# Interface edits in a minibinder against a Fido domain-containing protein

A loop tyrosine, followed by a proline and a pair of aspartates, marked the binding site on the target, a Fido domain-containing protein. Beyond this acidic loop ran a helix bearing aliphatic side chains and ending in arginines.

Target sequence: MPEAPFRRSDAYAKAGRERYGLTPHTRADFDSRLHEATDPTIPLAARAARAYLDVAFFHPFTDGNARAALLTLVHVLAREEIVLPEVGPLQTTRYPDDPAGASDLATLIGVLNRRRH

Starting binder, 92 residues: MSFLAALFEILRALRAGDPLAFRRALERARRQFGSSGLAGFLFERLEASMARQEAHRRRGAPVHPPAPLESQYEALDRYGEIEAEIDRLERQ

Predicted complex (target, then binder):
């Protein structure tokens, strides 16, 4: 259920040090990138990692974006009937445009998925 | 201690931004699972991640979206090959 609309104003994080602005294209860009993570030919761990990072990059809500990113990751996995034993520790400080961090997140999800039982 | 339990201990310390807890967890994991091979590779990536977190805390909002999906799943291909080694390490 799409519970909250995309924000209509700037969002702030890190006590105001990070400003997440808006352009006429921000929502459409966010939606387009989330759609890319629905391609079933792409490994699930990569799709989940990307969805998490896109939420973190775009900050689609006025507040609660860190939790929303984690929940989005969980939802991507849940659509494939995967439930990880714990996901909170995946919320490390990551810069969304850090390729090594993105690769690390996808890797961690893959390891956790393999060993979830 | 299972490999997953060791991994979660490291990840919790990384999330907390607690360098001492991180070093302790990482040292325990390296002692049990080794400093080379797959486990060593993963531990090195986590250590590098801790270092990057400090640099990232000083930055403003990101200006570039996340990397293309291709770069992420190329790494995953390698991990598919490595999961059997994790199973062996847990049985040691």
């Amino acid at each position: 259920m799409p519970e909250a609309p995309f924000r209509r104003s700037d969002a702030y994080a890190k006590a105001g040090r990070e400003r997440y602005g808006l352009t006429p294209h921000t929502r459409a860009d966010f939606d387009s990138r989330l759609h890319e993570a629905t391609d079933p030919t792409i490994p699930l761990a990569a799709r989940a990692a990307r969805a998490y990072l896109d939420v973190a990059f775009f900050h689609p809500f006025t507040d609660g974006n860190a939790r929303a990113a984690l929940l989005t990751l969980v939802h991507v996995l849940a659509r494939e009937e995967i439930v990880l034993p714990e996901v909170g520790p995946l919320q490390t400080t990551r810069y969304p445009d850090d390729p090594a961090g993105a690769s690390d997140l996808a890797t961690l999800i893959g390891v956790l998925n393999r060993r979830r039982h | 201690m299972s490999f997953l339990a060791a991994l979660f201990e490291i990840l919790r310390a990384l999330r907390a931004g607690d360098p001492l807890a991180f070093r302790r967890a990482l040292e325990r994991a390296r002692r049990q699972f080794g400093s080379s091979g797959l486990a060593g590779f993963l531990f090195e990536r986590l250590e590098a991640s801790m270092a990057r977190q400090e640099a990232h805390r000083r930055r403003g909002a990101p200006v570039h979206p996340p990397a293309p999906l291709e770069s992420q799943y190329e790494a995953l291909d390698r991990y598919g090959e490595i999961e059997a080694e994790i199973d062996r390490l847990e049985r040691q």

In the starting model, binder helix 1 lay against target P89, L108 and L112, and helix 3 met target Y95 and nearby aspartates. The following binder loop crossed target F57 and P96, while helix 4 extended from target P43 and A102 to R115.

All structures were computed rather than measured, as was every verdict on whether an edit increased, reduced or maintained binding. Each step was made on the running best and compared with it. Edits always refer to binder positions.

## 1. F8A/R15S

F8A/R15S was predicted to be tolerated, and the starting design remained the running best. In helix 1, F8 had rested on target E86, P89 and L112, whereas alanine only grazed E86. Binder R15 had hydrogen-bonded to target Q91 and the G88 backbone; serine simply touched target P89. New contacts elsewhere, including binder I86 with target V111, may have compensated.

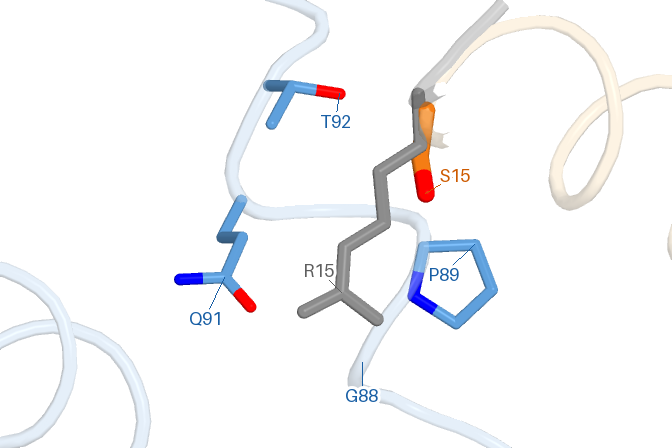
R15S beside target G88, P89, Q91 and T92, with the old side chain gray, the new one orange and target residues blue. Each close-up shows one of several predicted models, with close polar atoms joined by dashes; a bond that most other predictions lack is treated as absent in the text.

## 2. Q72I/Y79F

Q72I/Y79F was predicted to strengthen binding and became the running best. In helix 4, isoleucine kept the glutamine's contact with target A102 and added A46 and R50, while F79 lay on target T107 as the tyrosine had. Better nonpolar packing against the alanines and the arginine's aliphatic stem was a plausible cause, although neither edit was tested alone.

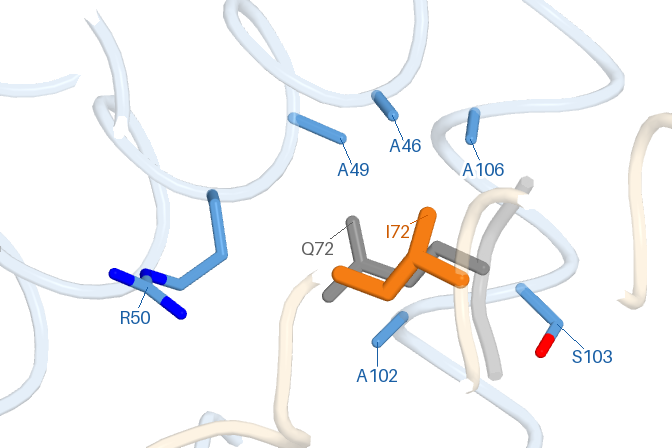
Q72I among target A46, R50 and A102.

## 3. F8A/H56R

F8A/H56R was computed to be neutral and was not carried forward. Alanine again gave up most of the ring's packing around target P89. In helix 3, R56 retained the histidine's contact with target Y95 and added a salt bridge to target D97, which may have offset that sacrifice.

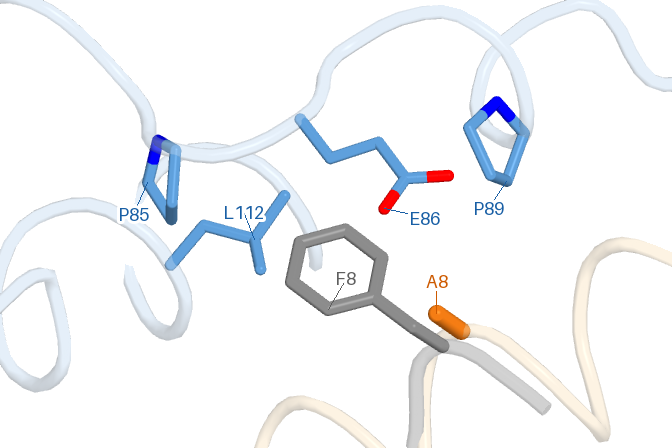
F8A opposite target P85, E86, P89 and L112.

## 4. L11I/R58K

L11I/R58K brought a large predicted loss and was discarded. Position 11 in helix 1 still touched target P89, and position 58 in helix 3 lost only a glancing contact with target R17. However, binder F8 came away from target E86 and P89, and binder R12 lost its salt bridge to E86. The β-branched isoleucine may have disturbed the seating of helix 1, though its effect was not isolated.

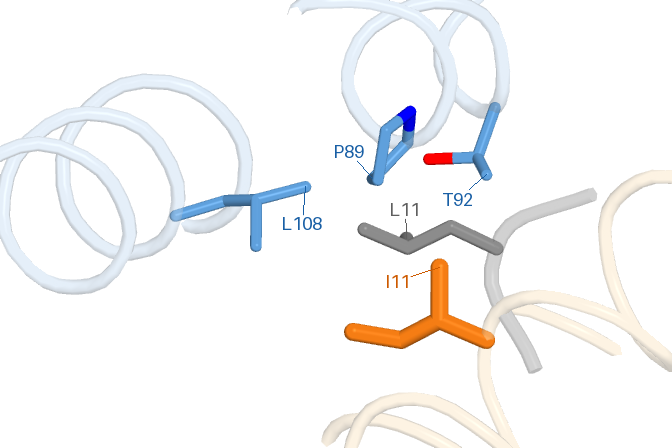
L11I near target P89, T92 and L108.

## 5. F8V/R52K

F8V/R52K left predicted binding about the same, so the running best stood. Of the phenylalanine's target partners, valine reached only E86. In helix 3, R52 had bridged target D98 and D104, whereas lysine paired with D98 alone. The fuller contacts therefore seemed dispensable at both positions.

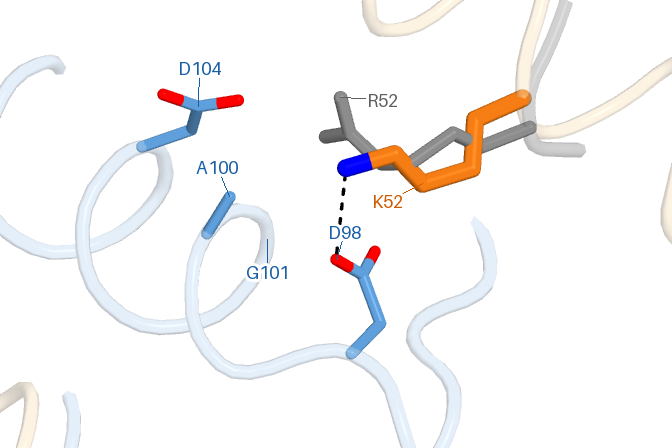
R52K with target D98, A100 and D104.

## 6. L14E/H64Y

L14E/H64Y was predicted to weaken binding and was dropped. In helix 1, glutamate kept the leucine's contact with target T92 and added polar bonds to T93 and R94. In the binder loop, tyrosine replaced a scarcely engaged histidine, meeting target F57 and hydrogen-bonding to D29. These additions may not have repaid the cost of desolvating polar groups, or the loss of the bridge from binder R52 to target D104.

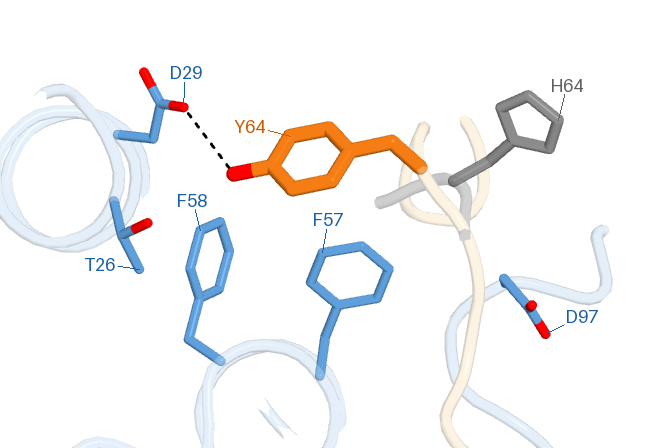
H64Y near target D29, F57 and D97.

## 7. A61G/I72Y

A61G/I72Y was predicted to be tolerated but was not adopted. Glycine removed the loop alanine's packing against target E18 and Y20. Y72 exchanged target A46 and R50 for L53 and F57, kept A102, and hydrogen-bonded to D54. Position 72 apparently had room for a ring, although opposing effects of the edits could have cancelled.

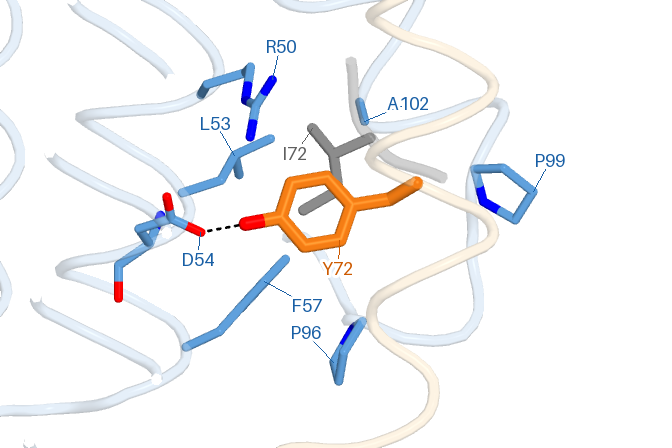
I72Y with target L53, D54, F57 and A102, the old binder superposed on the new pose.

## 8. G60N/L69K

G60N/L69K produced a predicted gain and became the running best. Both edits lay in the loop preceding helix 4. Glycine had brushed target R17 and E18, and asparagine found no lasting partner. Leucine had leaned on target E36, I42 and R50; lysine instead lay against target P96 and D97, with a main-chain hydrogen bond to the P96 backbone.

Binder P66 and A67 also gained contacts with target T23 and F58, respectively. This suggested that the loop had resettled, perhaps because lysine suited the acidic surroundings of target D97.

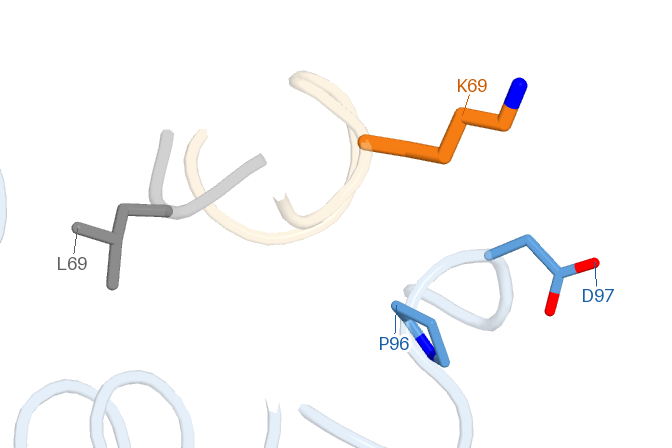
L69K beside target P96 and D97, the old binder superposed on the new pose.

## 9. F8R/I86Q

F8R/I86Q was computed to be unfavorable and was set aside. R8 formed a salt bridge with target E86 but gave up P89 and L112. In helix 4, I86 had packed against target T107, V111 and R114; glutamine hydrogen-bonded to R114 and the T107 backbone but left V111. Both edits traded nonpolar packing for polar bonds. Because earlier removals of the F8 ring had been tolerated, the new charge or the loss of I86 seemed a likelier cause.

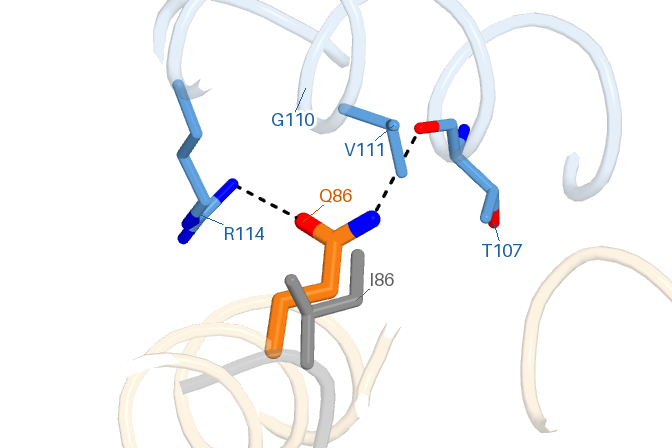
I86Q against target T107, V111 and R114.

## 10. H64V/K69L

H64V/K69L was predicted to be severely damaging and was rejected. In the running best, binder H64 hydrogen-bonded to E18 and Y20 of a target strand and paired backbones with R19. Valine merely skimmed target F57 and P96. The restored L69 abandoned the backbone bond to target P96 and returned to R50, and the binder shifted on the target. Releasing both loop attachments together probably accounted for the size of the effect.

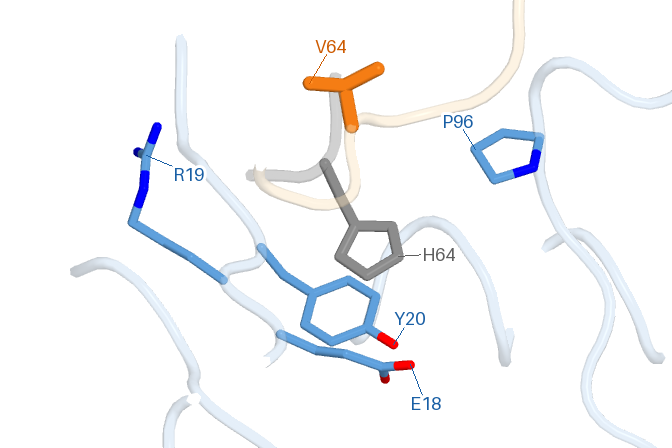
H64V with target E18, R19, Y20 and P96.

## 11. F8Y/R52V

With F8Y/R52V, predicted binding was essentially unchanged, and neither edit was kept. Tyrosine preserved the ring's packing and added a hydrogen bond to the target E86 backbone. Valine forfeited the arginine's salt bridges to target D98 and D104 and touched Y95 instead. Binder R45 and S49 made new contacts with target D104, possibly standing in for R52.

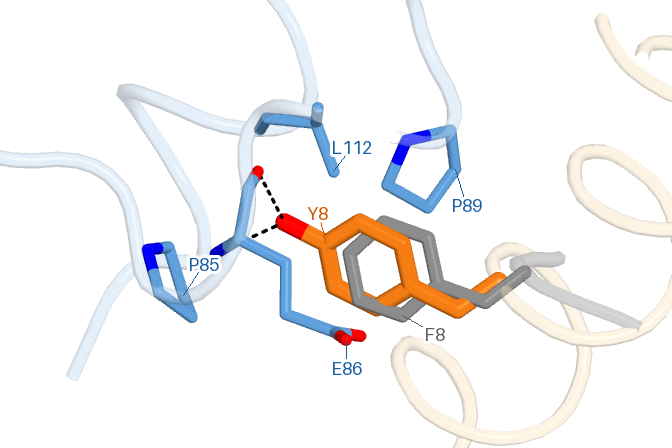
F8Y against target P85, E86, P89 and L112.

## 12. R15H/E70D

R15H/E70D was computed to be neutral, leaving the running best in place. Histidine stayed against target Q91 and T92, replacing the arginine's hydrogen bonds with bonding to the Q91 backbone. In helix 4, the shorter D70 maintained the glutamate's salt bridge to target R33. Each replacement thus appeared to do much the same job as its predecessor.

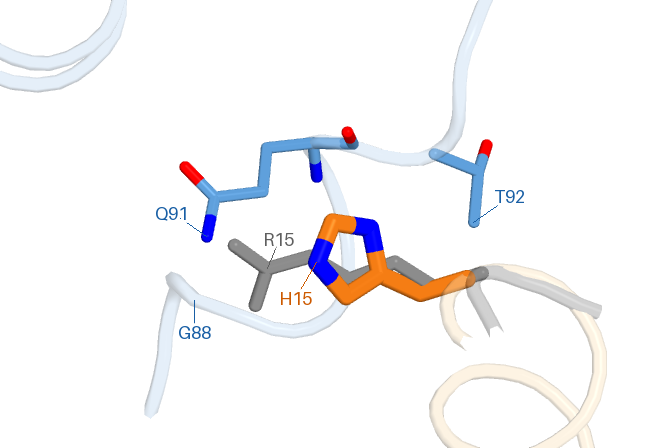
R15H next to target G88, Q91 and T92.

## 13. H64E/L76W

H64E/L76W was predicted to diminish binding and was not retained. Glutamate swapped the histidine's bonds along the target strand for a salt bridge to R19 and a hydrogen bond to the G21 backbone. In helix 4, tryptophan extended the leucine's contacts with target R50 and A102 to A46, A49, L53 and A106. Meanwhile, binder P65, P66 and A67 lost their contacts with target P96, T23 and F58, so displacement of the loop may have outweighed the added packing.

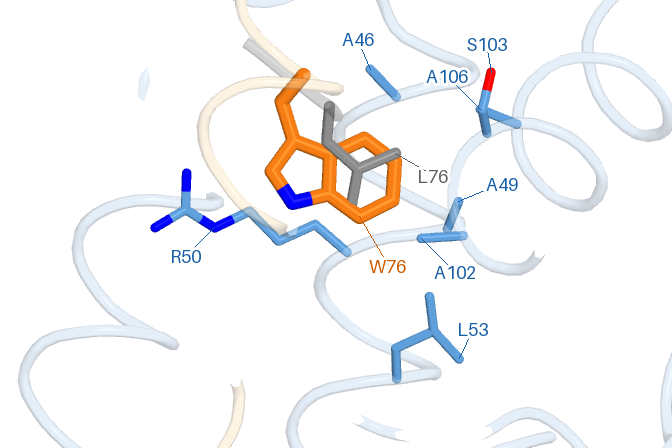
L76W among target A46, A49, R50, L53, A102 and A106.

## 14. L76M/D87E

L76M/D87E was predicted to be tolerated, without displacing the running best. Methionine kept target R50 and A102 and also reached S103 and A106. Farther along helix 4, E87 lost the aspartate's salt bridge to target R114. Binder E83 lost its bridge too, but binder E90 acquired one, suggesting that these acids could substitute for one another.

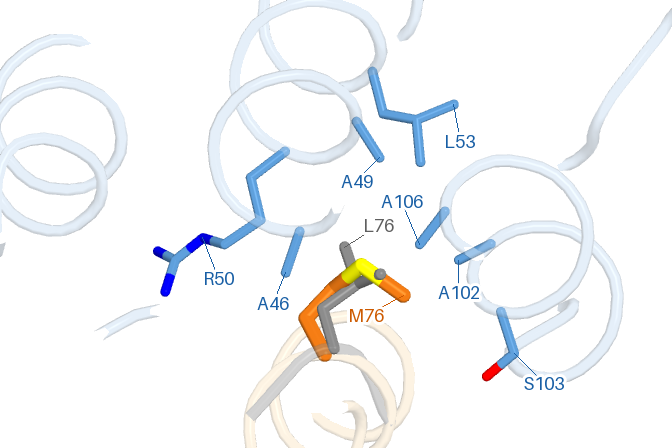
L76M among target R50, A102, S103 and A106.

## 15. F3Y/F41L

F3Y/F41L resulted in a predicted loss and was discarded. Both phenylalanines had been peripheral, F3 in helix 1 grazing target V111 and R115, and F41 in helix 3 grazing target T107. Tyrosine settled against R115, while leucine had no persistent target contact. The contacts did not explain the result.

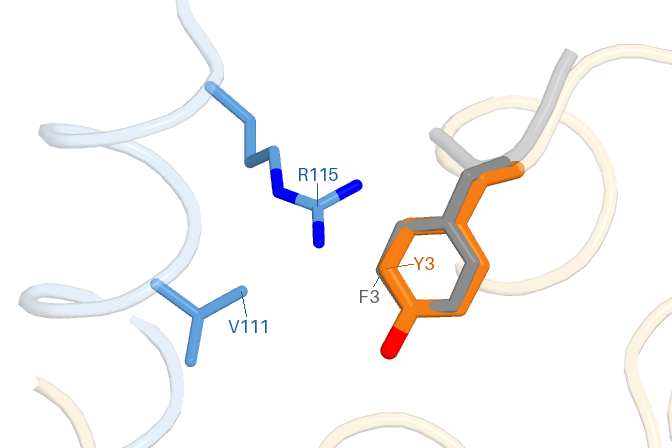
F3Y near target V111 and R115.

## 16. H56R/H64V

H56R/H64V made little difference to predicted binding and was not carried forward. R56 again stayed on target Y95 and bridged to D97, while binder R59 lost its own bridge to that aspartate. Valine gave up the histidine's hydrogen bonds to the target strand. Since H64V was tolerated here with K69 present, the damage in step 10 more likely arose from K69L or the combination, although R56 may have compensated here.

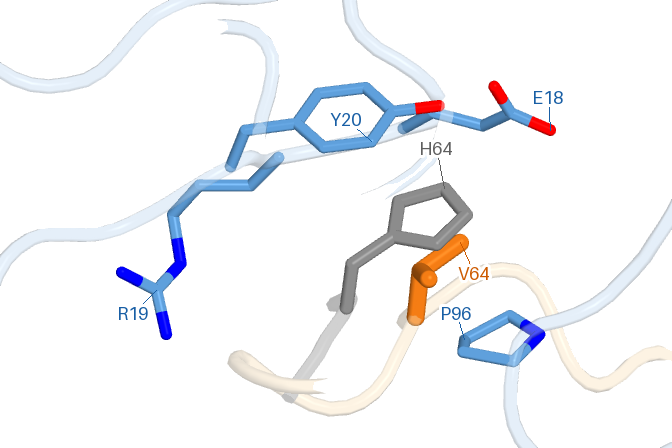
H64V alongside target E18, R19, Y20 and P96.

## The final design

The best design came from step 8 and carried G60N/L69K/Q72I/Y79F. It represented a large predicted gain over the start, and its interface was modelled with confidence.

Final sequence: MSFLAALFEILRALRAGDPLAFRRALERARRQFGSSGLAGFLFERLEASMARQEAHRRRNAPVHPPAPKESIYEALDRFGEIEAEIDRLERQ

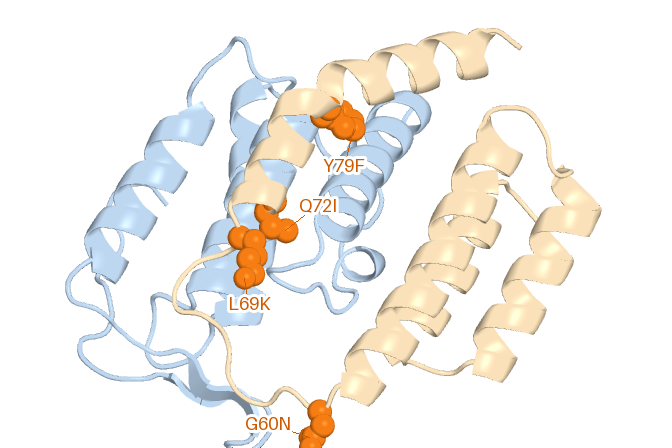
The whole final complex, with the target pale blue, the binder pale orange and the side chains that differ from the start as orange spheres.

## What the predictions favored

The predictions favored a binder loop held against target P96 and D97, with lysine at position 69 accompanied by N60. On helix 4 they favored nonpolar I72 and F79, which in the final model lay by target P96 and A102 and by target A46, A106 and T107, respectively. Both gains belonged to pairs of edits.

The preferred interface also retained aliphatic side chains at binder L11, L14 and I86, facing target P89, T92 and V111, and a medium-sized nonpolar residue, leucine or methionine, at position 76. Basic residues on helix 3 met the target's aspartates, and acids on helix 4 met its arginines, although individual salt bridges appeared replaceable. Binder positions 8, 15 and 52 accepted quite different side chains despite their extensive contacts.

The combinations most clearly to avoid were L11I/R58K, which loosened helix 1 in the model, and H64V/K69L, which released the loop. Predicted losses also accompanied F3Y/F41L and the pairs that put polar residues at binder positions 14 or 86 or tryptophan at 76. Added bulk or hydrogen bonds did not reliably help; the predictions favored keeping the nonpolar packing and the seating of the loop intact.